Changing a minibinder against an SRPBCC family protein

The target was an SRPBCC family protein from Actinomycetota.

Target sequence: MKDRIETNRKISATPQAVWEIISDLESMGNLSPENSGGRWEKGVTGVEKGAIFRGKNKNGFRQWSTKVLITECEPPKKLSFSLRVGGKEWCEWSYQIDAVEDGCVVTESWIDMRTKLQEKIGWLVSGVSDRASHNLKNMEATLENLALLAESK

Starting binder sequence: DEDEDEDEESDEPIPLPPGERREYIKKLRKLSKDYREIIKEMKAAGELTEEIIRMSRFFQRIFLRRMRRLGVDPEEVERQRRELEEALQ

Backbone model:
Amino acid sequence: MKDRIETNRKISATPQAVWEIISDLESMGNLSPENSGGRWEKGVTGVEKGAIFRGKNKNGFRQWSTKVLITECEPPKKLSFSLRVGGKEWCEWSYQIDAVEDGCVVTESWIDMRTKLQEKIGWLVSGVSDRASHNLKNMEATLENLALLAESK
Amino acid sequence: DEDEDEDEESDEPIPLPPGERREYIKKLRKLSKDYREIIKEMKAAGELTEEIIRMSRFFQRIFLRRMRRLGVDPEEVERQRRELEEALQ
């Protein structure tokens, strides 16, 4: 069974307003402390299933890039992507946006797909020894920033 | 597309105090040894796939760059490169 970490937040904004922020991967640095942007692969101009976005990441002097493959894209409800490093899948990120009476509830999920070999080299790349705890804090920060952005329309 | 020089890390020296630098170098050396042992076990078990070899070479570049940035002797860096390549064959 894969390890899954998730957190959620009620946001006083429409699912569509939240979707427009989440799907702008070039601006994701504003939502996630570790992510510092990136670019779509040649010929791709936005989020769609099968699209690849090349992400940039930083932790102190450590920098690395990732390939982000969009695996699910159901606007304005669901965005999922596979994060790949060195040609191999490491995890899946997912955003689920559920409409509620006066806004939406956004659930952010991280599914760890690392083998034991990948776990051993994860520290080399990022400097993070407890990736689950680190990711949970980053995920909570991302949802908080998302709420601030979406609610400020 | 295999021109994935996705390692965006700088080539500049890593500015660590001498004690922290020594400890980080020790950790990199241990990781390198442990990594090679796992590769050898996977090879003996018939589990060393081309995907794992490609991933290993990607991380080798990061590993060797960090050793250079920390000031590790170039002869050791080359030895580390060679030993991993031998394990992957």
């Amino acid at each position: 069974m894969k390890d899954r970490i998730e957190t959620n937040r009620k946001i006083s904004a429409t699912p569509q307003a939240v979707w427009e922020i989440i799907s702008d991967l070039e601006s994701m640095g504003n939502l996630s402390p570790e992510n510092s942007g990136g670019r779509w692969e040649k010929g791709v101009t936005g989020v769609e299933k099968g699209a690849i976005f090349r992400g940039k990441n930083k932790n102190g002097f450590r920098q690395w890039s990732t390939k982000v493959l969009i695996t699910e894209c159901e606007p304005p409800k669901k965005l999922s992507f596979s994060l790949r490093v060195g040609g191999k899948e490491w995890c899946e990120w997912s955003y689920q946006i559920d409409a509620v009476e006066d806004g939406c509830v956004v659930t952010e999920s991280w599914i760890d797909m690392r083998t034991k070999l990948q776990e051993k080299i994860g520290w080399l790349v990022s400097g993070v020894s407890d990736r689950a705890s680190h990711n949970l804090k980053n995920m909570e920060a991302t949802l908080e920033n998302l709420a601030l952005l979406a609610e400020s329309k | 597309d295999e021109d994935e020089d996705e390692d965006e890390e700088s080539d500049e020296p890593i500015p660590l105090p001498p004690g922290e630098r020594r400890e980080y170098i020790k950790k990199l050396r241990k990781l390198s040894k442990d990594y090679r042992e796992i590769i050898k076990e996977m090879k003996a078990a018939g589990e060393l796939t081309e995907e794992i070899i490609r991933m290993s070479r990607f991380f080798q570049r990061i590993f060797l760059r960090r050793m250079r940035r920390l000031g590790v002797d170039p002869e050791e860096v080359e030895r580390q490169r060679r030993e991993l390549e031998e394990a992957l064959q």

Every structure and outcome here reflects a computer model's view of the interface rather than a lab measurement.

The first mutant, with serine in place of binder Glu8 and glutamine in place of Glu51, was predicted to disfavor binding. Glu51, on the binder's second helix, had rested against target Lys88 and formed a salt bridge with it, whereas neutral glutamine only grazed that area. Position 8, in the N-terminal loop, made little contact either way. The lost charge pair seemed the likelier cause, and the starting design remained the parent sequence.

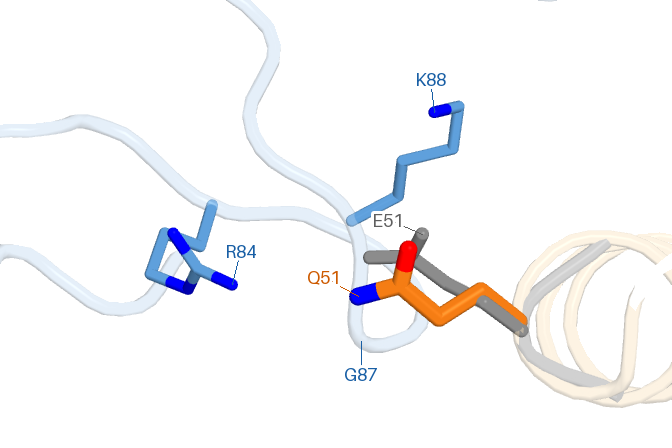
Glutamine (orange) in place of binder Glu51 (gray), with target Arg84, Gly87 and Lys88 in blue. Only one of the repeated predictions is pictured each time, with dashes for its possible hydrogen bonds; only those that persist from model to model count as bonds in the text.

The binder was next given tryptophan in place of Met55, and its predicted grip tightened. The large ring, on the second helix, kept methionine's contacts with target Lys88 and Gln118 but gave up Leu117. Packing changed elsewhere too: binder Leu31 reached target Trp123, binder Phe58 reached target Ile121, and binder Phe59 traded target Val85, Trp90 and Val125 for Leu124. The benefit may have come from this wider rearrangement. This mutant became the parent sequence.

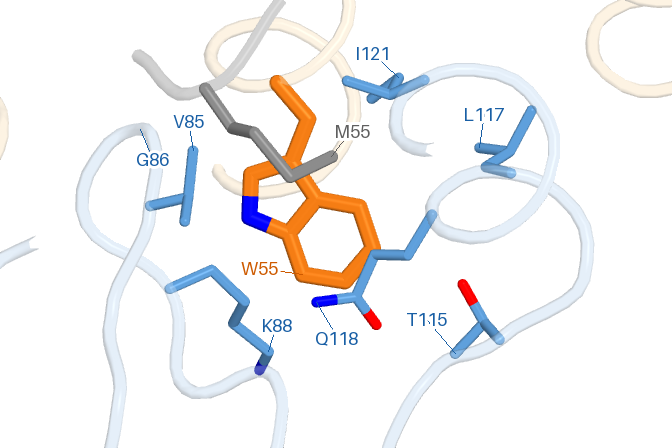
Tryptophan in place of binder Met55, with target Lys88, Leu117, Gln118 and Ile121.

With asparagine in place of binder Trp55, contact with the target was expected to weaken sharply. Tryptophan had lain against target Lys88 and Gln118, but now the model could not place the binder reliably at all. Since this was the only change, it suggested that a small polar side chain could not supply the packing needed here. Tryptophan stayed.

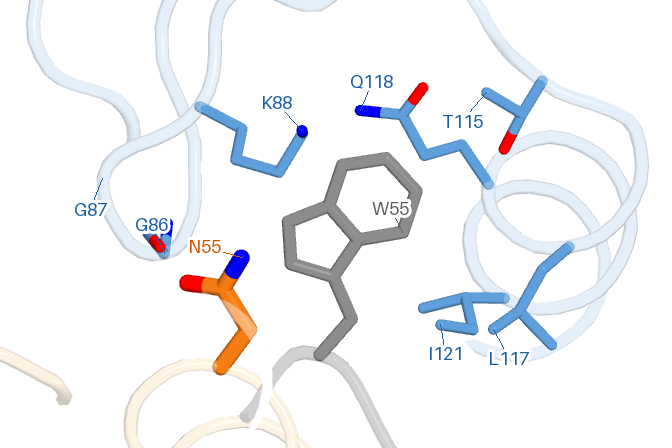
Asparagine in place of binder Trp55, with target Lys88, Leu117, Gln118 and Ile121.

A mutant with alanine in place of binder Leu31, valine in place of Ile38, methionine in place of Trp55 and glutamine in place of Arg66 performed far worse than the parent sequence in the prediction. No dependable complex emerged, and it was dropped. On the first helix, Leu31 had covered target Lys120, Trp123 and Leu124, and Ile38 had met target Leu117 and Lys120. On the second, Arg66 had hydrogen bonded to the backbone of target Leu124. Methionine 55 had supported an interface in the starting design, so its return alone seemed an unlikely explanation.

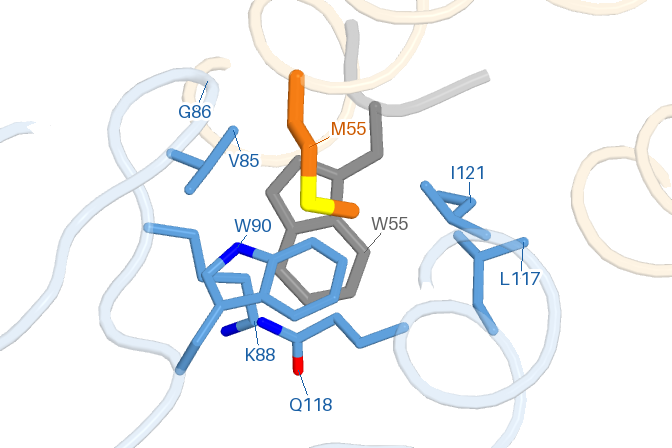
Methionine in place of binder Trp55, with target Val85, Lys88, Leu117 and Gln118.

Aspartate in place of binder Trp55, together with glutamine in place of Arg66, was predicted to strongly disfavor binding. The changes removed the ring that had met target Lys88 and Gln118 and the arginine that had reached target Phe61 and Leu124, leaving the binder's position uncertain. Aspartate is short and costly to bury, so the result fitted the asparagine mutant, although Gln66 may have contributed. Neither change was kept.

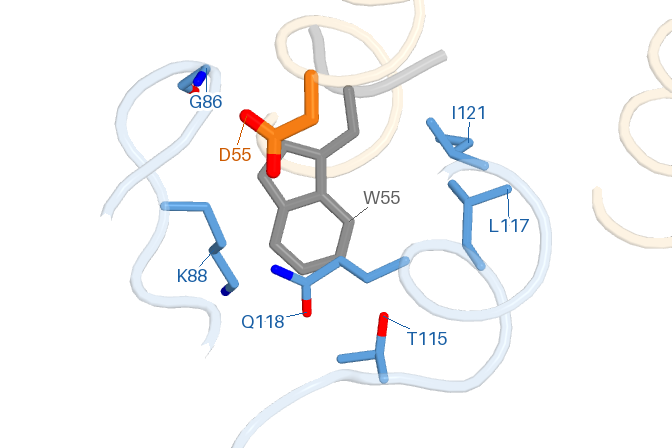
Aspartate in place of binder Trp55, with target Lys88, Leu117, Gln118 and Ile121.

The binder was altered with proline in place of Asp3 and serine in place of Leu31, and its modelled grip loosened greatly. No convincing bound arrangement remained. Asp3, in the loop, had made no consistent contact, so suspicion fell on position 31, where a small polar serine could hardly reproduce leucine's packing against target Lys120, Trp123 and Leu124. The parent sequence stood.

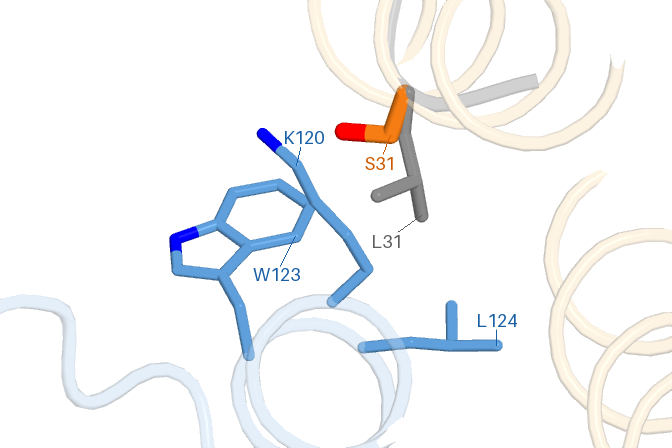
Serine in place of binder Leu31, overlaid on the parent's pose, with target Lys120, Trp123 and Leu124.

With glutamate in place of binder Asp34, contact with the target was expected to persist about unchanged. Both acids formed a salt bridge from the first helix to target Lys120, whose flexible side chain presumably accommodated the extra methylene group. The parent sequence was left as it was.

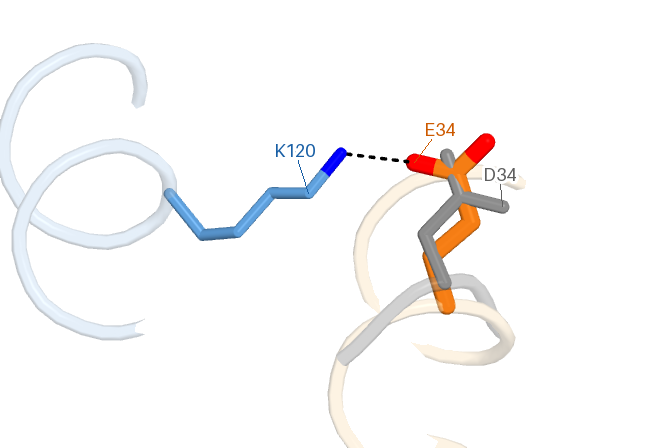
Glutamate in place of binder Asp34, with target Lys120.

The mutant with leucine in place of binder Met42 and serine in place of Glu51 was computed to perform worse than the parent sequence. Met42, on the first helix, had only brushed target Leu117, so little was lost there. Serine 51 gave up the contact with target Lys88, and new contacts from binder Arg66 to target Arg62 and Val125 evidently did not compensate. As in the first mutant, losing Glu51 looked like the main cost, and the changes were discarded.

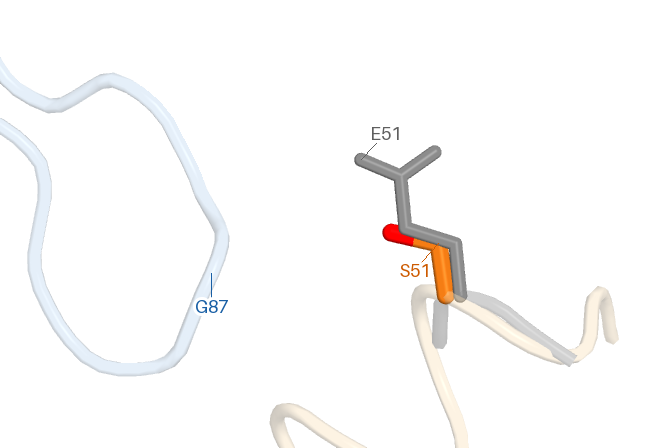
Serine in place of binder Glu51, with the parent overlaid on the new pose beside target Gly87.

Arginine in place of binder Leu31 and leucine in place of Ile52 were predicted to disfavor binding heavily. The model found no trustworthy way to seat this mutant, and it was set aside. Ile52, on the second helix, had scarcely reached target Leu117, and its replacement was conservative. Arginine 31 was the likelier problem, bringing a positive charge to the hydrophobic patch of target Trp123 and Leu124, right beside Lys120.

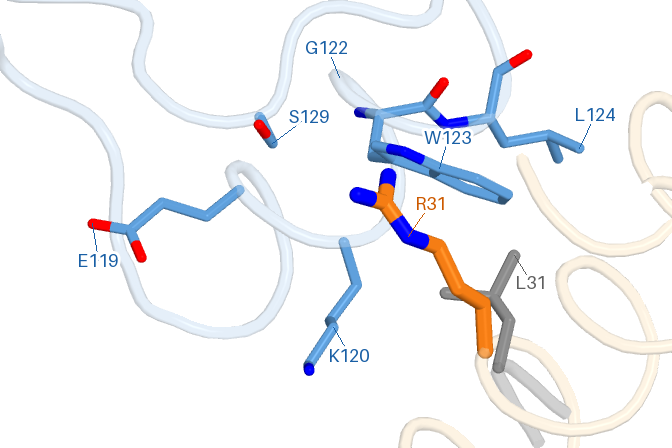
Arginine in place of binder Leu31, overlaid on the parent's pose, with target Lys120, Trp123 and Leu124.

The binder then received leucine in place of Glu8, histidine in place of Leu16, tyrosine in place of Ile52 and tryptophan in place of Arg69, and its predicted grip loosened drastically. In the parent's loop, Glu8 had paired with target Lys56 and Leu16 had leaned on target Phe61, while the other two positions made only glancing contact. Lost loop contacts or crowding by the new rings could have been responsible, but there was no reliable structure to tell them apart. Nothing was carried forward.

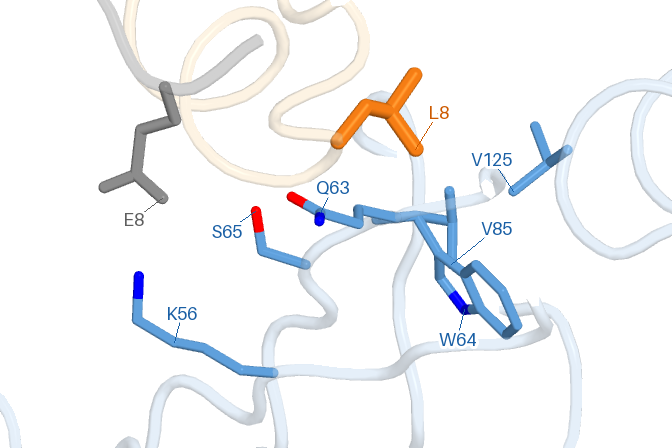
Leucine in place of binder Glu8, overlaid on the parent's pose, with target Lys56, Gln63, Trp64 and Ser65.

With leucine in place of binder Trp55 and valine in place of Gln60, contact with the target was expected to strengthen. Where tryptophan had met target Lys88 and Gln118, leucine settled against the hydrophobic Val85 and Ile121, and binder Ile52 picked up contact with target Lys88. Position 60 had no lasting target contact before or after. A better hydrophobic match at 55 was therefore plausible, though an indirect effect of Val60 could not be excluded. Both changes entered the parent sequence.

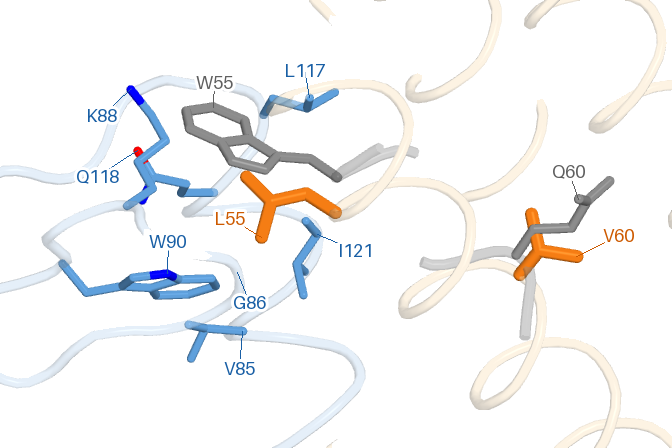
Leucine in place of binder Trp55 and valine in place of Gln60, with target Val85, Lys88, Gln118 and Ile121.

A mutant with valine in place of each of binder Pro15, Leu28 and Ile62, plus glutamate in place of Asp34, outperformed the parent sequence in the prediction. Val28 sat against target Trp123, which leucine had only skimmed, and Val62 added target Val125 to the existing Leu124 contact. Binder Phe63 also reached target Leu124, while binder Tyr35, Ile38 and Ile39 lost some packing. Glu34 kept the bridge to target Lys120, and position 15 stayed off the interface. Slightly smaller side chains may have let the helices settle better around target residues 123 to 125, but no single change could be credited. All four joined the parent sequence.

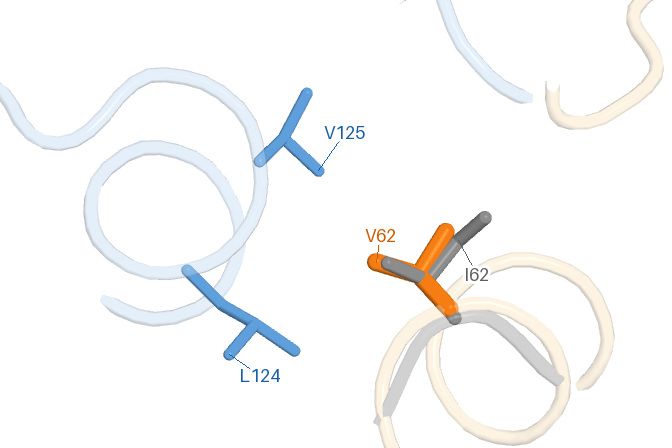
Valine in place of binder Ile62, with target Leu124 and Val125.

Glutamine in place of binder Glu34 and lysine in place of Phe58 were predicted to disfavor binding severely. The first change removed the salt bridge to target Lys120, and the second put a charge where a ring on the second helix had covered target Val85, Gly86 and Val125. Either could have helped leave the binder without a well-defined placement, and neither was retained.

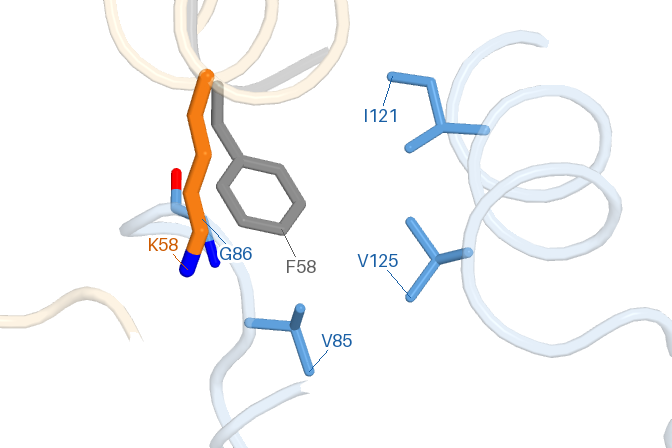
Lysine in place of binder Phe58, overlaid on the parent's pose, with target Val85, Gly86, Ile121 and Val125.

The binder was altered with asparagine in place of Asp11, methionine in place of Leu55, arginine in place of Phe58 and leucine in place of Phe63, and its computed grip became far looser. Asp11 had no regular partner, but the other three had formed a hydrophobic face against target residues including Val85, Ile121, Leu124 and Val125. Again a positive charge at 58 coincided with an unresolved complex, which was suggestive without isolating the cause. The parent sequence was kept.

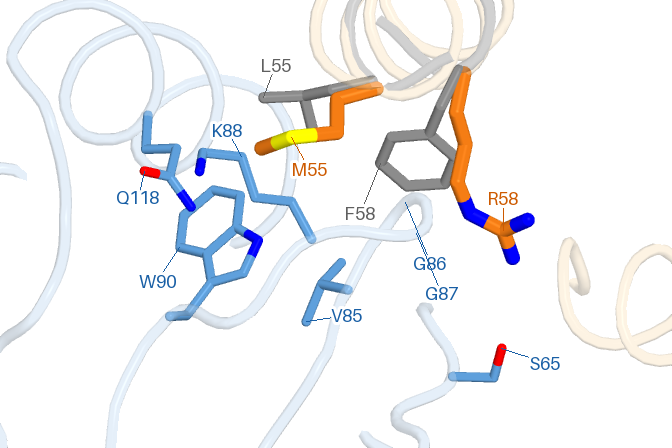
Methionine in place of binder Leu55 and arginine in place of Phe58, overlaid on the parent's pose, with target Val85, Gly86 and Gln118.

With aspartate in place of binder Glu51, lysine in place of Phe58 and glutamate in place of both Arg54 and Arg66, contact was expected to weaken greatly. The binder shifted on the target. Asp51 lost the bridges to target Arg84 and Lys88, positions 54 and 58 made no stable contact, and binder Glu8 left target Gln63, Trp64 and Ser65. Glu66 turned a like-charge encounter with target Arg62 into a salt bridge, but gave up arginine's packing and backbone hydrogen bond. The new charge pair apparently could not offset so many losses, and the mutant was dropped.

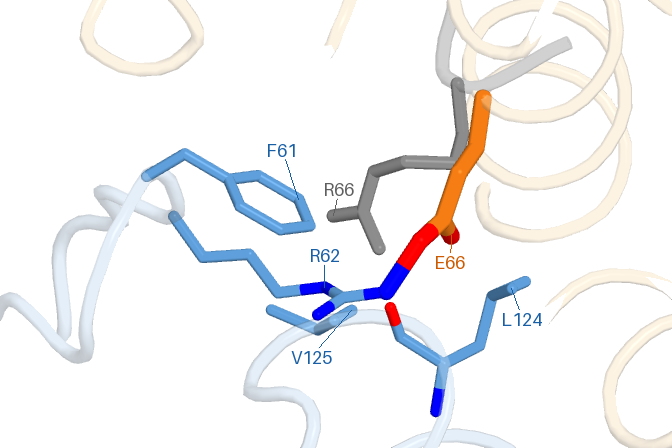
Glutamate in place of binder Arg66, with target Phe61, Arg62, Leu124 and Val125.

The mutant with arginine in place of binder Glu2, glutamine in place of Asp5, tyrosine in place of Glu9 and tryptophan in place of Phe63 fared worse than the parent sequence in the model. The less acidic loop lost the bridge from Asp5 to target Arg54, and binder Glu8 came away from target Gln63 and Trp64. Trp63, despite its size, hardly met target Leu124. Extra first-helix packing against target Lys120 and Ile121 seemingly did not make up the difference, so the parent sequence remained.

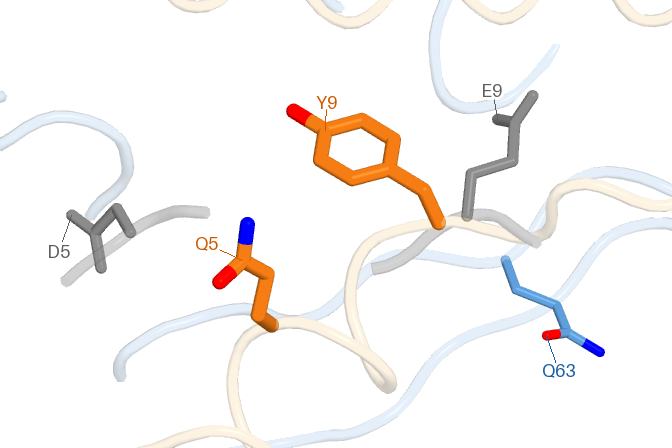
Glutamine in place of binder Asp5 and tyrosine in place of Glu9, with the parent overlaid on the new pose beside target Gln63.

Aspartate in place of binder Glu4, leucine in place of Val28, tyrosine in place of Phe63 and alanine in place of Arg69 were predicted to strongly disfavor binding. Asp4 gained a salt bridge to target Lys67, and Leu28 still met target Trp123. However, Tyr63 largely lost target Leu124, Ala69 could not make arginine's hydrogen bond to the backbone of target Phe61, and binder Glu8 lost its packing. These losses may have added up, though they did not clearly explain so large a drop. The changes were not adopted.

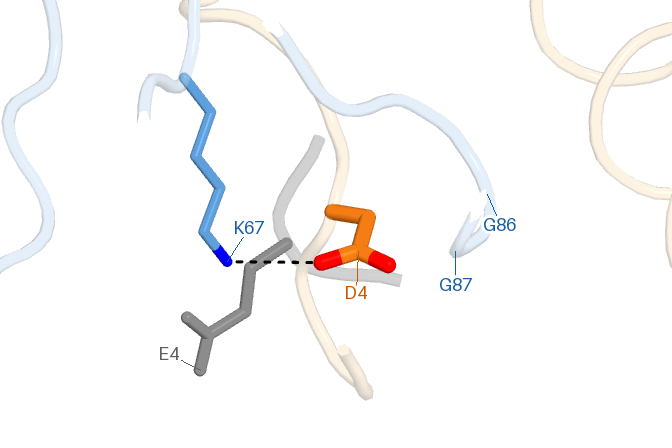
Aspartate in place of binder Glu4, with the parent overlaid on the new pose beside target Lys67, Gly86 and Gly87.

The best design overall came from the twelfth mutant and differed from the start by Val15, Val28, Glu34, Leu55, Val60 and Val62. It was predicted to be far better than the starting binder, and its interface was modelled with confidence.

Final binder sequence: DEDEDEDEESDEPIVLPPGERREYIKKVRKLSKEYREIIKEMKAAGELTEEIIRLSRFFVRVFLRRMRRLGVDPEEVERQRRELEEALQ

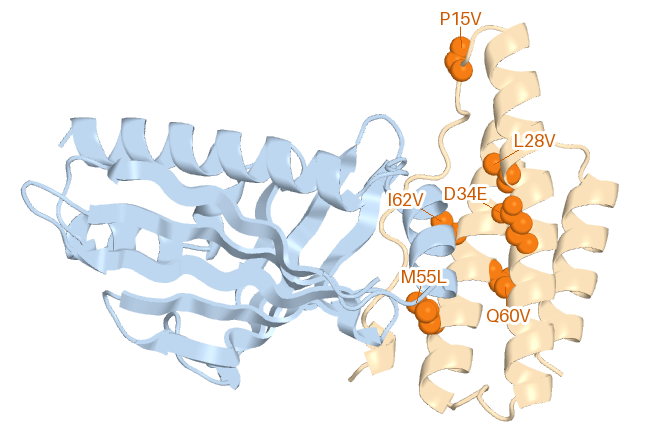
The final complex, with the target in pale blue, the binder in pale orange and the side chains that differ from the start as orange spheres.

Taken together, the predictions favored two binder helices presenting a hydrophobic face to target Leu117, Ile121, Trp123, Leu124 and Val125, and to nearby Val85 and Gly86. On the binder, that meant leucine at 31 and 55, phenylalanine at 58 and 63, and compact valines at 28 and 62, supported by Tyr24, Tyr35, Ile38 and Phe59. The evidence for a sizeable nonpolar side chain was most direct at 55, while the other preferences rested on combined changes or contacts alone.

Around that face, the predictions favored binder Glu51 for target Arg84 and Lys88, either acid at 34 for target Lys120, arginines at 66 and 69 for the target backbone, and an acidic loop that kept Asp5 by target Arg54 and Glu8 along target residues 63 to 65. They went against designs with short polar residues at 55, small or charged residues at 31, positive charge at 58, larger rings at 63, or a shortened or neutral side chain at 51.